# An antibody Fv against a Micromonosporaceae flavin reductase

Flavin reductase target: MIGPQERWYRHMRRLAQRRYPTGRHLPAYSYSCQTCRDPWPCAPARLALLIGFRGDRVGLMMYLAVHLTRALRAMPDTHPALIAGQILYWVPRRRQ

Starting Fv: VH: QVQLVQSGAEVKKPGASVKVSCKASGYTFTLSNIHWVRQAPGQGLEWMGYIRAFSGVTKYHQNFKDRVTMTRDTSISTAYMELSRLRSDDTAVYYCARADILASTLLFMDYWGQGTTVTVSS VL: DIVMSQSPSSLSASVGDRVTITCKSSQSIYYSDLGKDALAWYQQKPGKSPKLLIYWASTRASGVPDRFSGSGSGTDFTLTISSLQPEDFATYYCQQAANGNTFGQGTKLEIK

Backbone model:
């Protein structure tokens, strides 16, 4: 059976595979991805972070909070809610 | 450029503890899980657990859960593994190894330390 | 624990031979988050640390020669060396990462 969480992972896999199958996806100062130029975290980076922080949701949120602070400084002309959506609020509420 | 350098060989008596260090360089330490793997003489590789360098969250193999403690100090990019209540069958080479959480290798150990020989004898 | 069984435990082969090492898991190691099998192959030469060769069952790690390839799915996996070279003397380990981490017992490759 495929639940809502599995459907989200399948969607993210399709996005990552279609555009950027390998490599490191790190943020540039502008918070675009250094590799694919999409807003960071890009689809490949999001999958990597969810897997790398598996079983440690609090750790992932803390890591992204550091990046949120940096992104707010880097994008002063972008509404903060959009920046928070990009950096932090993409994280699924529960991993199963 | 990525390098994991481990502390030197140890000789211990049964019942003692040993603490092995693993200093990372050439990459951002907090972007990794540090795994510990041991290898008894003439035997295969045995996974002991890992620590997530950013948060300090650990996962231990059930066989070591009661005796192993993994820690890290992010200010010096160093991971530690302590094994207590040593017995003769803990004699092995102990490796640290990196899994880079943003690389395509993800869960797998792409760089390994040189190993630390721990000998437990009475 | 997911048990990883390698075969053979050892083998001897000549330079230029095609060598196949198998690894079987006691249950599926499919990692549904990525849609890939969570399997790696490592090479370890005497007195040295292991070196990652293959990850996600079939992807070669950086700097690994083309003669190394990985295949298989589900529970049955194969490492193939298409033309054995003298420097390939080593013990080879498979490893699963789907649920915890487990290594196979190793396959020692001797070249004559």
């Amino acid at each position: 059976m495929i639940g809502p969480q599995e459907r989200w992972y399948r969607h993210m896999r399709r996005l990552a595979q279609r555009r950027y199958p390998t490599g490191r996806h790190l943020p540039a100062y502008s918070y675009s991805c250094q590799t694919c130029r999409d807003p960071w975290p890009c689809a490949p980076a999001r999958l990597a972070l969810l897997i790398g922080f598996r079983g440690d949701r609090v750790g992932l949120m803390m890591y992204l909070a550091v990046h949120l602070t940096r992104a707010l400084r880097a994008m002063p002309d972008t509404h903060p809610a959009l920046i928070a959506g990009q950096i932090l609020y993409w994280v699924p509420r529960r991993r199963q | 450029q990525v390098q994991l350098v481990q502390s030197g060989a140890e000789v211990k008596k049964p019942g003692a503890s040993v603490k092995v260090s693993c200093k990372a360089s050439g990459y951002t330490f907090t972007l990794s899980n540090i795994h510990w793997v041991r290898q008894a003489p003439g035997q295969g590789l045995e996974w002991m657990g890992y620590i997530r360098a950013f948060s300090g969250v650990t996962k231990y193999h059930q066989n070591f859960k009661d005796r192993v403690t993994m820690t890290r100090d992010t200010s010096i990019s160093t991971a530690y593994m302590e094994l207590s209540r040593l017995r003769s069958d803990d004699t092995a080479v102990y490796y640290c190894a990196r899994a880079d959480i943003l690389a395509s290798t993800l869960l797998f150990m792409d760089y390994w330390g040189q190993g630390t020989t721990v000998t437990v004898s009475s | 624990d997911i048990v990883m069984s390698q075969s053979p435990s050892s083998l001897s082969a000549s330079v230029g031979d095609r060598v196949t090492i198998t690894c079987k898991s006691s249950q599926s190691i499919y990692y549904s988050d990525l849609g890939k099998d969570a399997l790696a192959w490592y090479q370890q030469k005497p007195g040295k640390s292991p070196k990652l060769l293959i990850y996600w069952a079939s992807t070669r790690a950086s700097g690994v020669p083309d003669r190394f390839s990985g295949s298989g799915s589900g529970t049955d996996f194969t490492l193939t060396i298409s033309s054995l070279q003298p420097e390939d003397f080593a013990t080879y380990y498979c490893q699963q990462a789907a649920n915890g981490n487990t290594f196979g017992q190793g396959t020692k490759l001797e070249i004559k």

The site is largely helical. Target L47, A48, L49, I51 and F53 form a nonpolar stretch around G52, followed by a loop carrying R54 and D56 and a helical segment with M62, Y63 and V66. Target residues between R13 and L26 also contribute.

All structures and binding outcomes here are computed rather than measured. Numbering runs sequentially along each chain, and each trial is compared with the parent, the best design so far.

## CDR-L1 and CDR-H2

Trial 1 makes light-chain Y31K, replacing a tyrosine that rests on target I51 and hydrogen-bonds to target R54. Computed binding goes down sharply. The model cannot place the variant reliably, but lysine may be a poor cover for I51 and may repel R54.

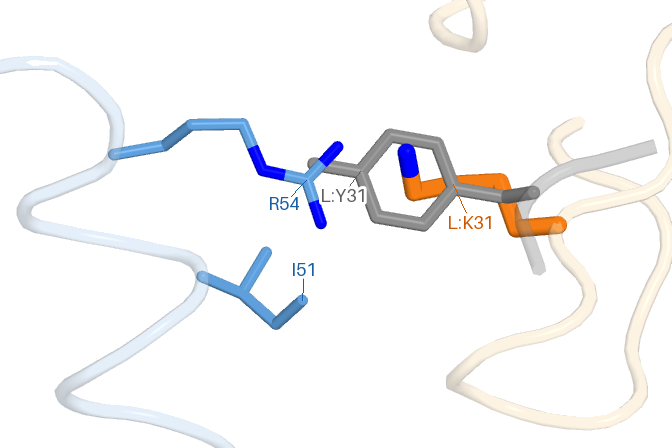
Light-chain Y31K, with the old side chain in gray, the new one in orange, and target I51 and R54 in blue. Only one of the repeated predictions is pictured each time, with dashes for its possible hydrogen bonds; only those that persist from model to model count as bonds in the text.

Trial 2 is heavy-chain S55F, at a serine that hydrogen-bonds to target D56. The substitution is predicted to diminish binding greatly. No dependable pose emerges. Phenylalanine cannot supply that hydrogen bond, and its bulk probably fits badly beside the carboxylate.

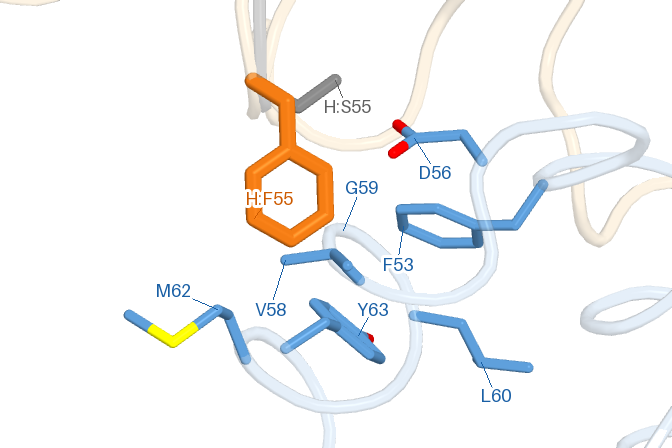
Heavy-chain S55F, overlaid on the parent's pose near target F53, D56 and G59.

In trial 3, heavy-chain R52W replaces an arginine that hydrogen-bonds to the target backbone at G52 and R54, lies against F53 and forms a salt bridge with D56. By the model, this variant is far less likely to bind. Its placement is uncertain, but a large, mostly nonpolar ring plausibly suits these polar partners poorly.

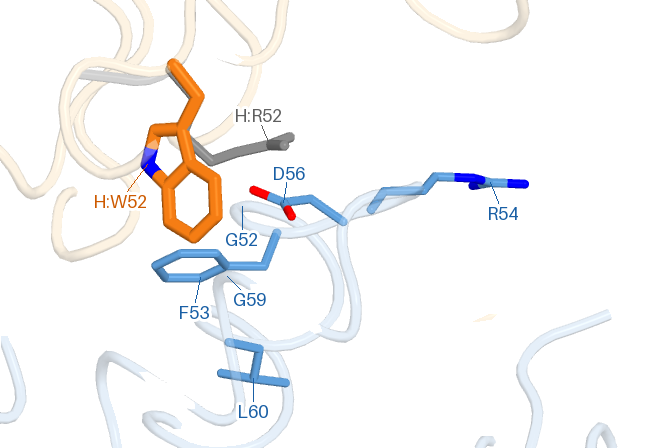
Heavy-chain R52W, overlaid on the parent's pose near target G52, F53, R54 and D56.

Trial 4 makes light-chain L34I, where leucine contacts target L47 and I51. Computed binding goes up, and the variant becomes the parent. Isoleucine keeps those neighbors and adds target Y20, so branching closer to the backbone seems to fit this nonpolar patch better.

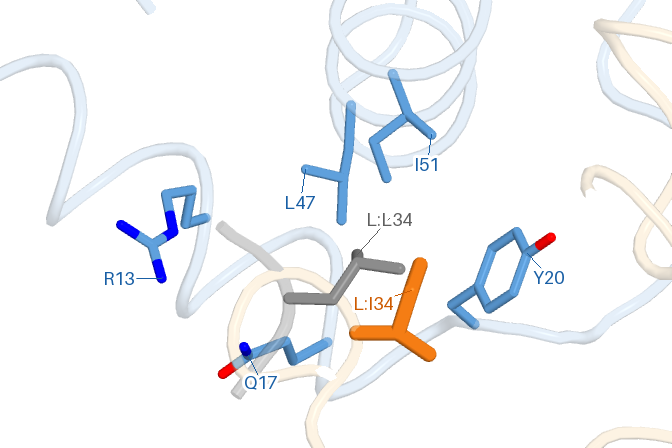
Light-chain L34I with target Y20, L47 and I51.

Trial 5 is light-chain Y31H, at a tyrosine that now only rests on target I51. Predicted binding is about level, and the parent stays. Histidine also lies against I51, which suggests that a flat ring provides something lysine does not.

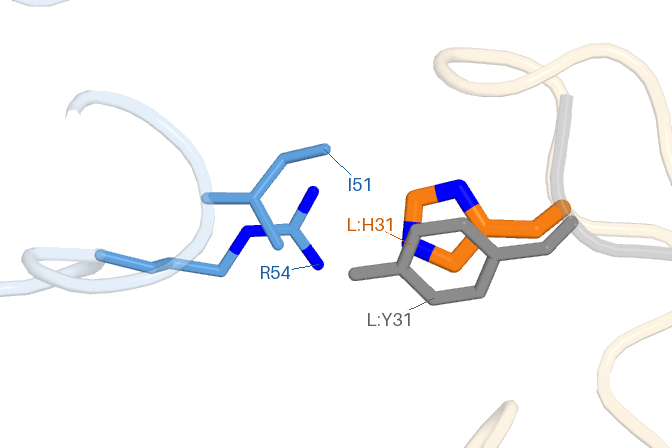
Light-chain Y31H beside target I51 and R54.

## CDR-H2, CDR-H3 and the surrounding loops

Trial 6 combines heavy-chain F54I, A103E and L107W. The phenylalanine contacts target F53, G59, M62 and Y63. The alanine touches target R24 and makes a backbone hydrogen bond to target Y20, while the leucine grazes target I51. Computed binding falls steeply. With no reliable pose and the substitutions made together, the loss cannot be assigned to any one of them.

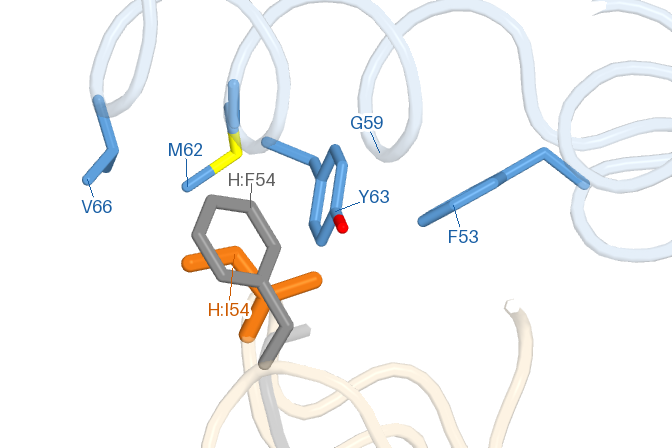
Heavy-chain F54I among target F53, G59, M62 and Y63.

Trial 7 makes light-chain T59F, at a CDR-L2 position with no consistent target contact. The variant is about as likely to bind, by the model, and is not kept. The new ring reaches target P21, but that contact apparently adds little.

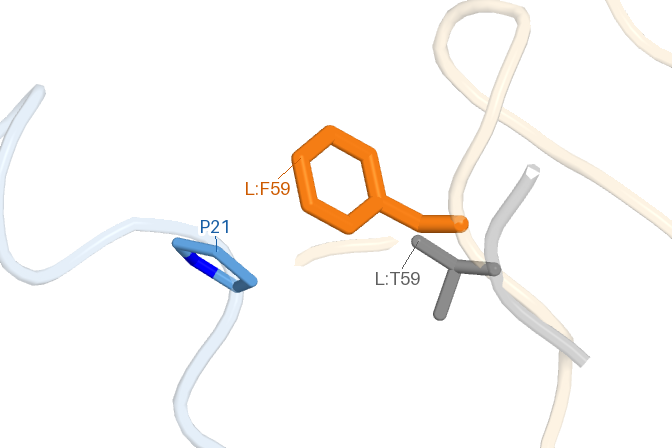
Light-chain T59F with target P21.

In trial 8, heavy-chain N33Q lengthens a CDR-H1 side chain that only brushes target G52. It is predicted to boost binding and is carried forward. Glutamine hydrogen-bonds to the G52 backbone, probably because the extra methylene brings its amide within reach. This seems to outweigh the loss of contact between heavy-chain F54 and target G59, and between heavy-chain A103 and target R24.

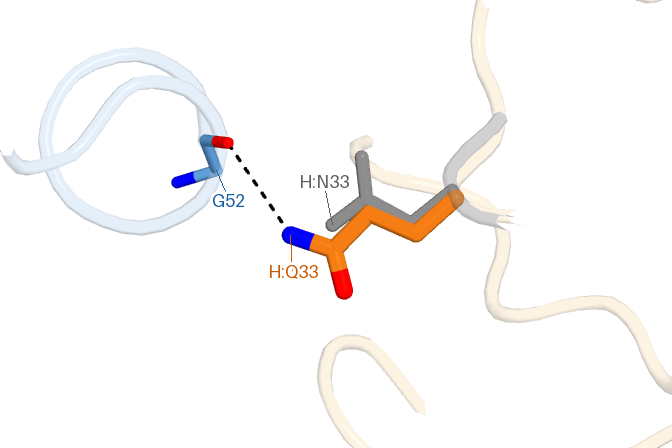
Heavy-chain N33Q beside target G52.

Trial 9 is light-chain I34W, where the parent's isoleucine sits against target Y20 and I51. Computed binding goes down. Tryptophan contacts target L47 and I51 and makes a backbone hydrogen bond to target Q17, but gives up Y20. Heavy-chain S104 also loses its hydrogen bond to target Y20 and its contact with P21, and light-chain D33 loses its bond to target Q17. The larger ring may displace neighbors that leucine and isoleucine leave room for.

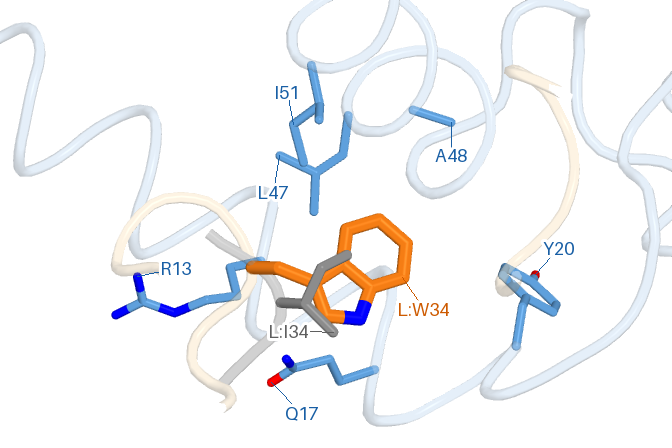
Light-chain I34W with target Q17, Y20, L47 and I51.

## The heavy-chain face over target G52 to V66

Trial 10 makes heavy-chain R52H. The arginine still bonds to the target backbone at G52 and R54, touches F53 and pairs with D56. Computed binding holds roughly steady, so the parent is unchanged. Histidine keeps the G52 bond and the F53 contact, implying that the salt bridge is dispensable. Elsewhere, light-chain D33 switches its salt bridge from target R54 to R13, and heavy-chain I101 leaves target F53.

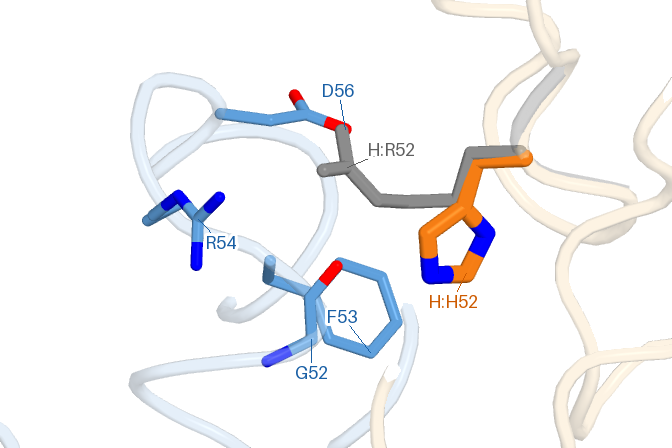
Heavy-chain R52H with target G52, F53, R54 and D56.

Trial 11, heavy-chain R52N, replaces the same arginine with a small amide. The model finds little difference in binding, and arginine stays. Asparagine retains only the contact with target F53, and light-chain D33 loses its salt bridge to target R54. Even the hydrogen bonds from position 52 appear optional.

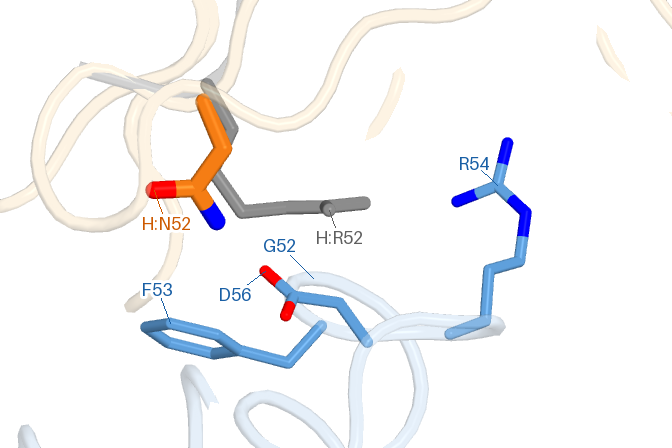
Heavy-chain R52N with target G52, F53, R54 and D56.

Trial 12, heavy-chain R52F, puts a phenyl ring among those same partners. Predicted binding drops far below the parent's. The ring lies on target G52 and F53, while heavy-chain F54 regains target G59 and heavy-chain L107 loses target I51. Since histidine and asparagine are tolerated, the likely problem with phenylalanine and tryptophan is nonpolar bulk next to polar target groups.

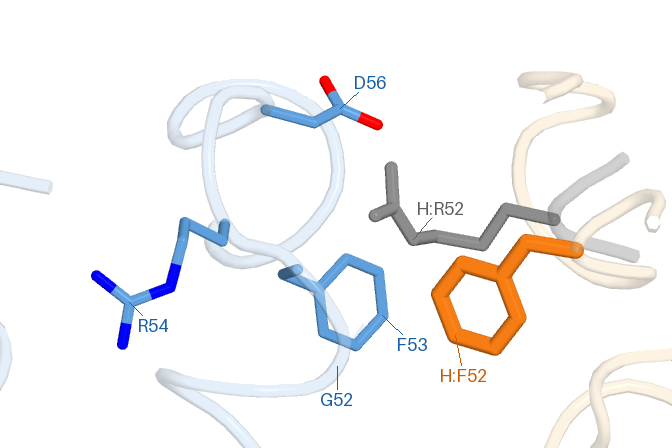
Heavy-chain R52F with target G52, F53, R54 and D56.

Trial 13 combines heavy-chain R52W, F54E and A103Q. Besides the arginine, it replaces a ring that contacts target F53, M62 and Y63 and an alanine that skims target R24. The variant is much less likely to bind, by the model, and has no trustworthy pose. R52W may be enough to explain this, given trial 3, although a carboxylate on the nonpolar patch could also be costly.

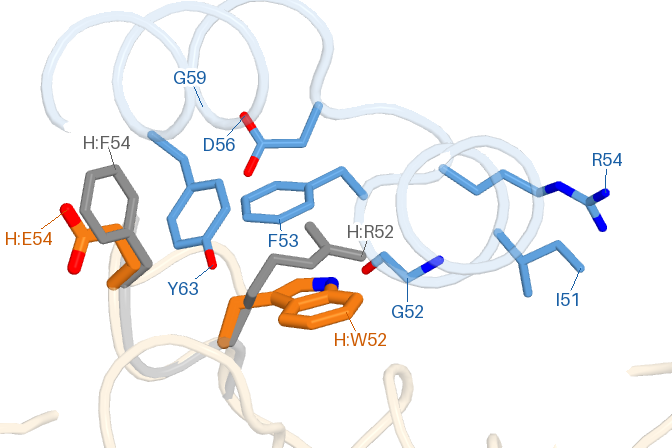
Heavy-chain R52W and F54E, overlaid on the parent's pose near target F53, D56 and Y63.

Trial 14 combines heavy-chain L31D, R52H and V57F. The leucine touches target Y63, the valine touches target D56, and the arginine has the contacts described above. Together they are predicted to boost binding, and all are carried forward.

The aspartate hydrogen-bonds to target Y63, the histidine rests on F53, and the phenylalanine covers G55 and D56. Heavy-chain F54 and A103 gain contact with target V66 and R24, respectively, and heavy-chain L102 bonds backbone to backbone with target H25. R52H alone makes little difference, so the gain probably involves the other substitutions, but their shares cannot be separated.

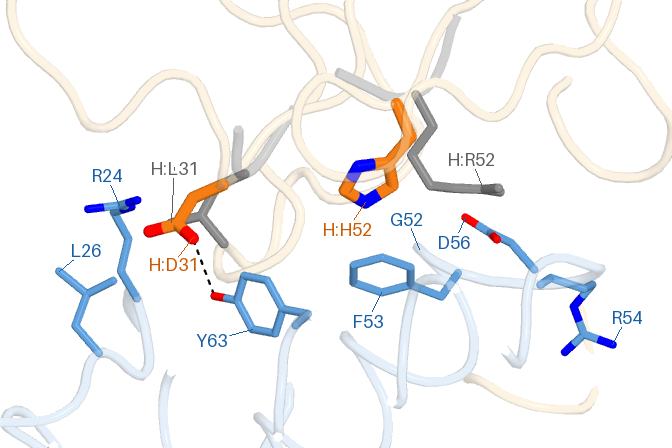
Heavy-chain R52H and L31D with target F53, D56 and Y63.

Trial 15, heavy-chain F54Y, adds a hydroxyl to the ring that sits among target F53, M62, Y63 and V66. Computed binding goes down. Tyrosine hydrogen-bonds to the M62 backbone and still touches M62 and Y63, but loses F53 and V66. Accommodating the hydroxyl may draw the ring out of its nonpolar seat.

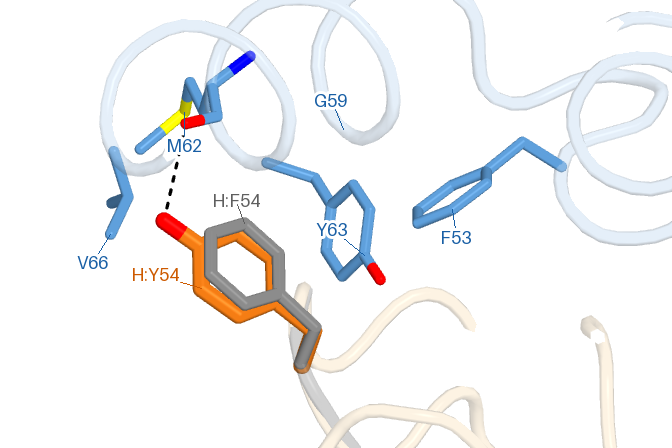
Heavy-chain F54Y among target F53, M62, Y63 and V66.

## The whole interface

The best design is that of trial 14, with light-chain L34I and heavy-chain L31D, N33Q, R52H and V57F. Its computed binding is far above that of the starting Fv, and its interface is modelled with confidence.

Final Fv: VH: QVQLVQSGAEVKKPGASVKVSCKASGYTFTDSQIHWVRQAPGQGLEWMGYIHAFSGFTKYHQNFKDRVTMTRDTSISTAYMELSRLRSDDTAVYYCARADILASTLLFMDYWGQGTTVTVSS VL: DIVMSQSPSSLSASVGDRVTITCKSSQSIYYSDIGKDALAWYQQKPGKSPKLLIYWASTRASGVPDRFSGSGSGTDFTLTISSLQPEDFATYYCQQAANGNTFGQGTKLEIK

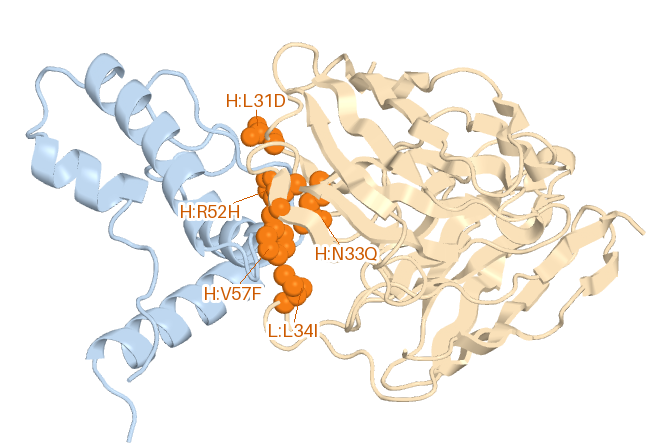
The final complex, with the target in pale blue, the binder in pale orange and the substituted side chains as orange spheres.

The predictions favor closely fitted nonpolar side chains: isoleucine at light-chain 34 against target Y20, L47 and I51, and phenylalanine at heavy-chain 54 against target F53, M62, Y63 and V66. Light-chain 31 takes a tyrosine or histidine ring over target I51. Heavy-chain I101, L102, L106 and L107 add nonpolar contact and heavy-chain D100 pairs with target R24, though none is tested alone.

Along target G52 to D56, the model prefers glutamine at heavy-chain 33, serine at 55, and a polar residue such as arginine, histidine or asparagine at 52. Heavy-chain D31 and F57 are supported only as a set with H52.

The predictions argue against phenylalanine or tryptophan at heavy-chain 52, tyrosine at 54 and phenylalanine at 55, and against lysine at light-chain 31 and tryptophan at light-chain 34.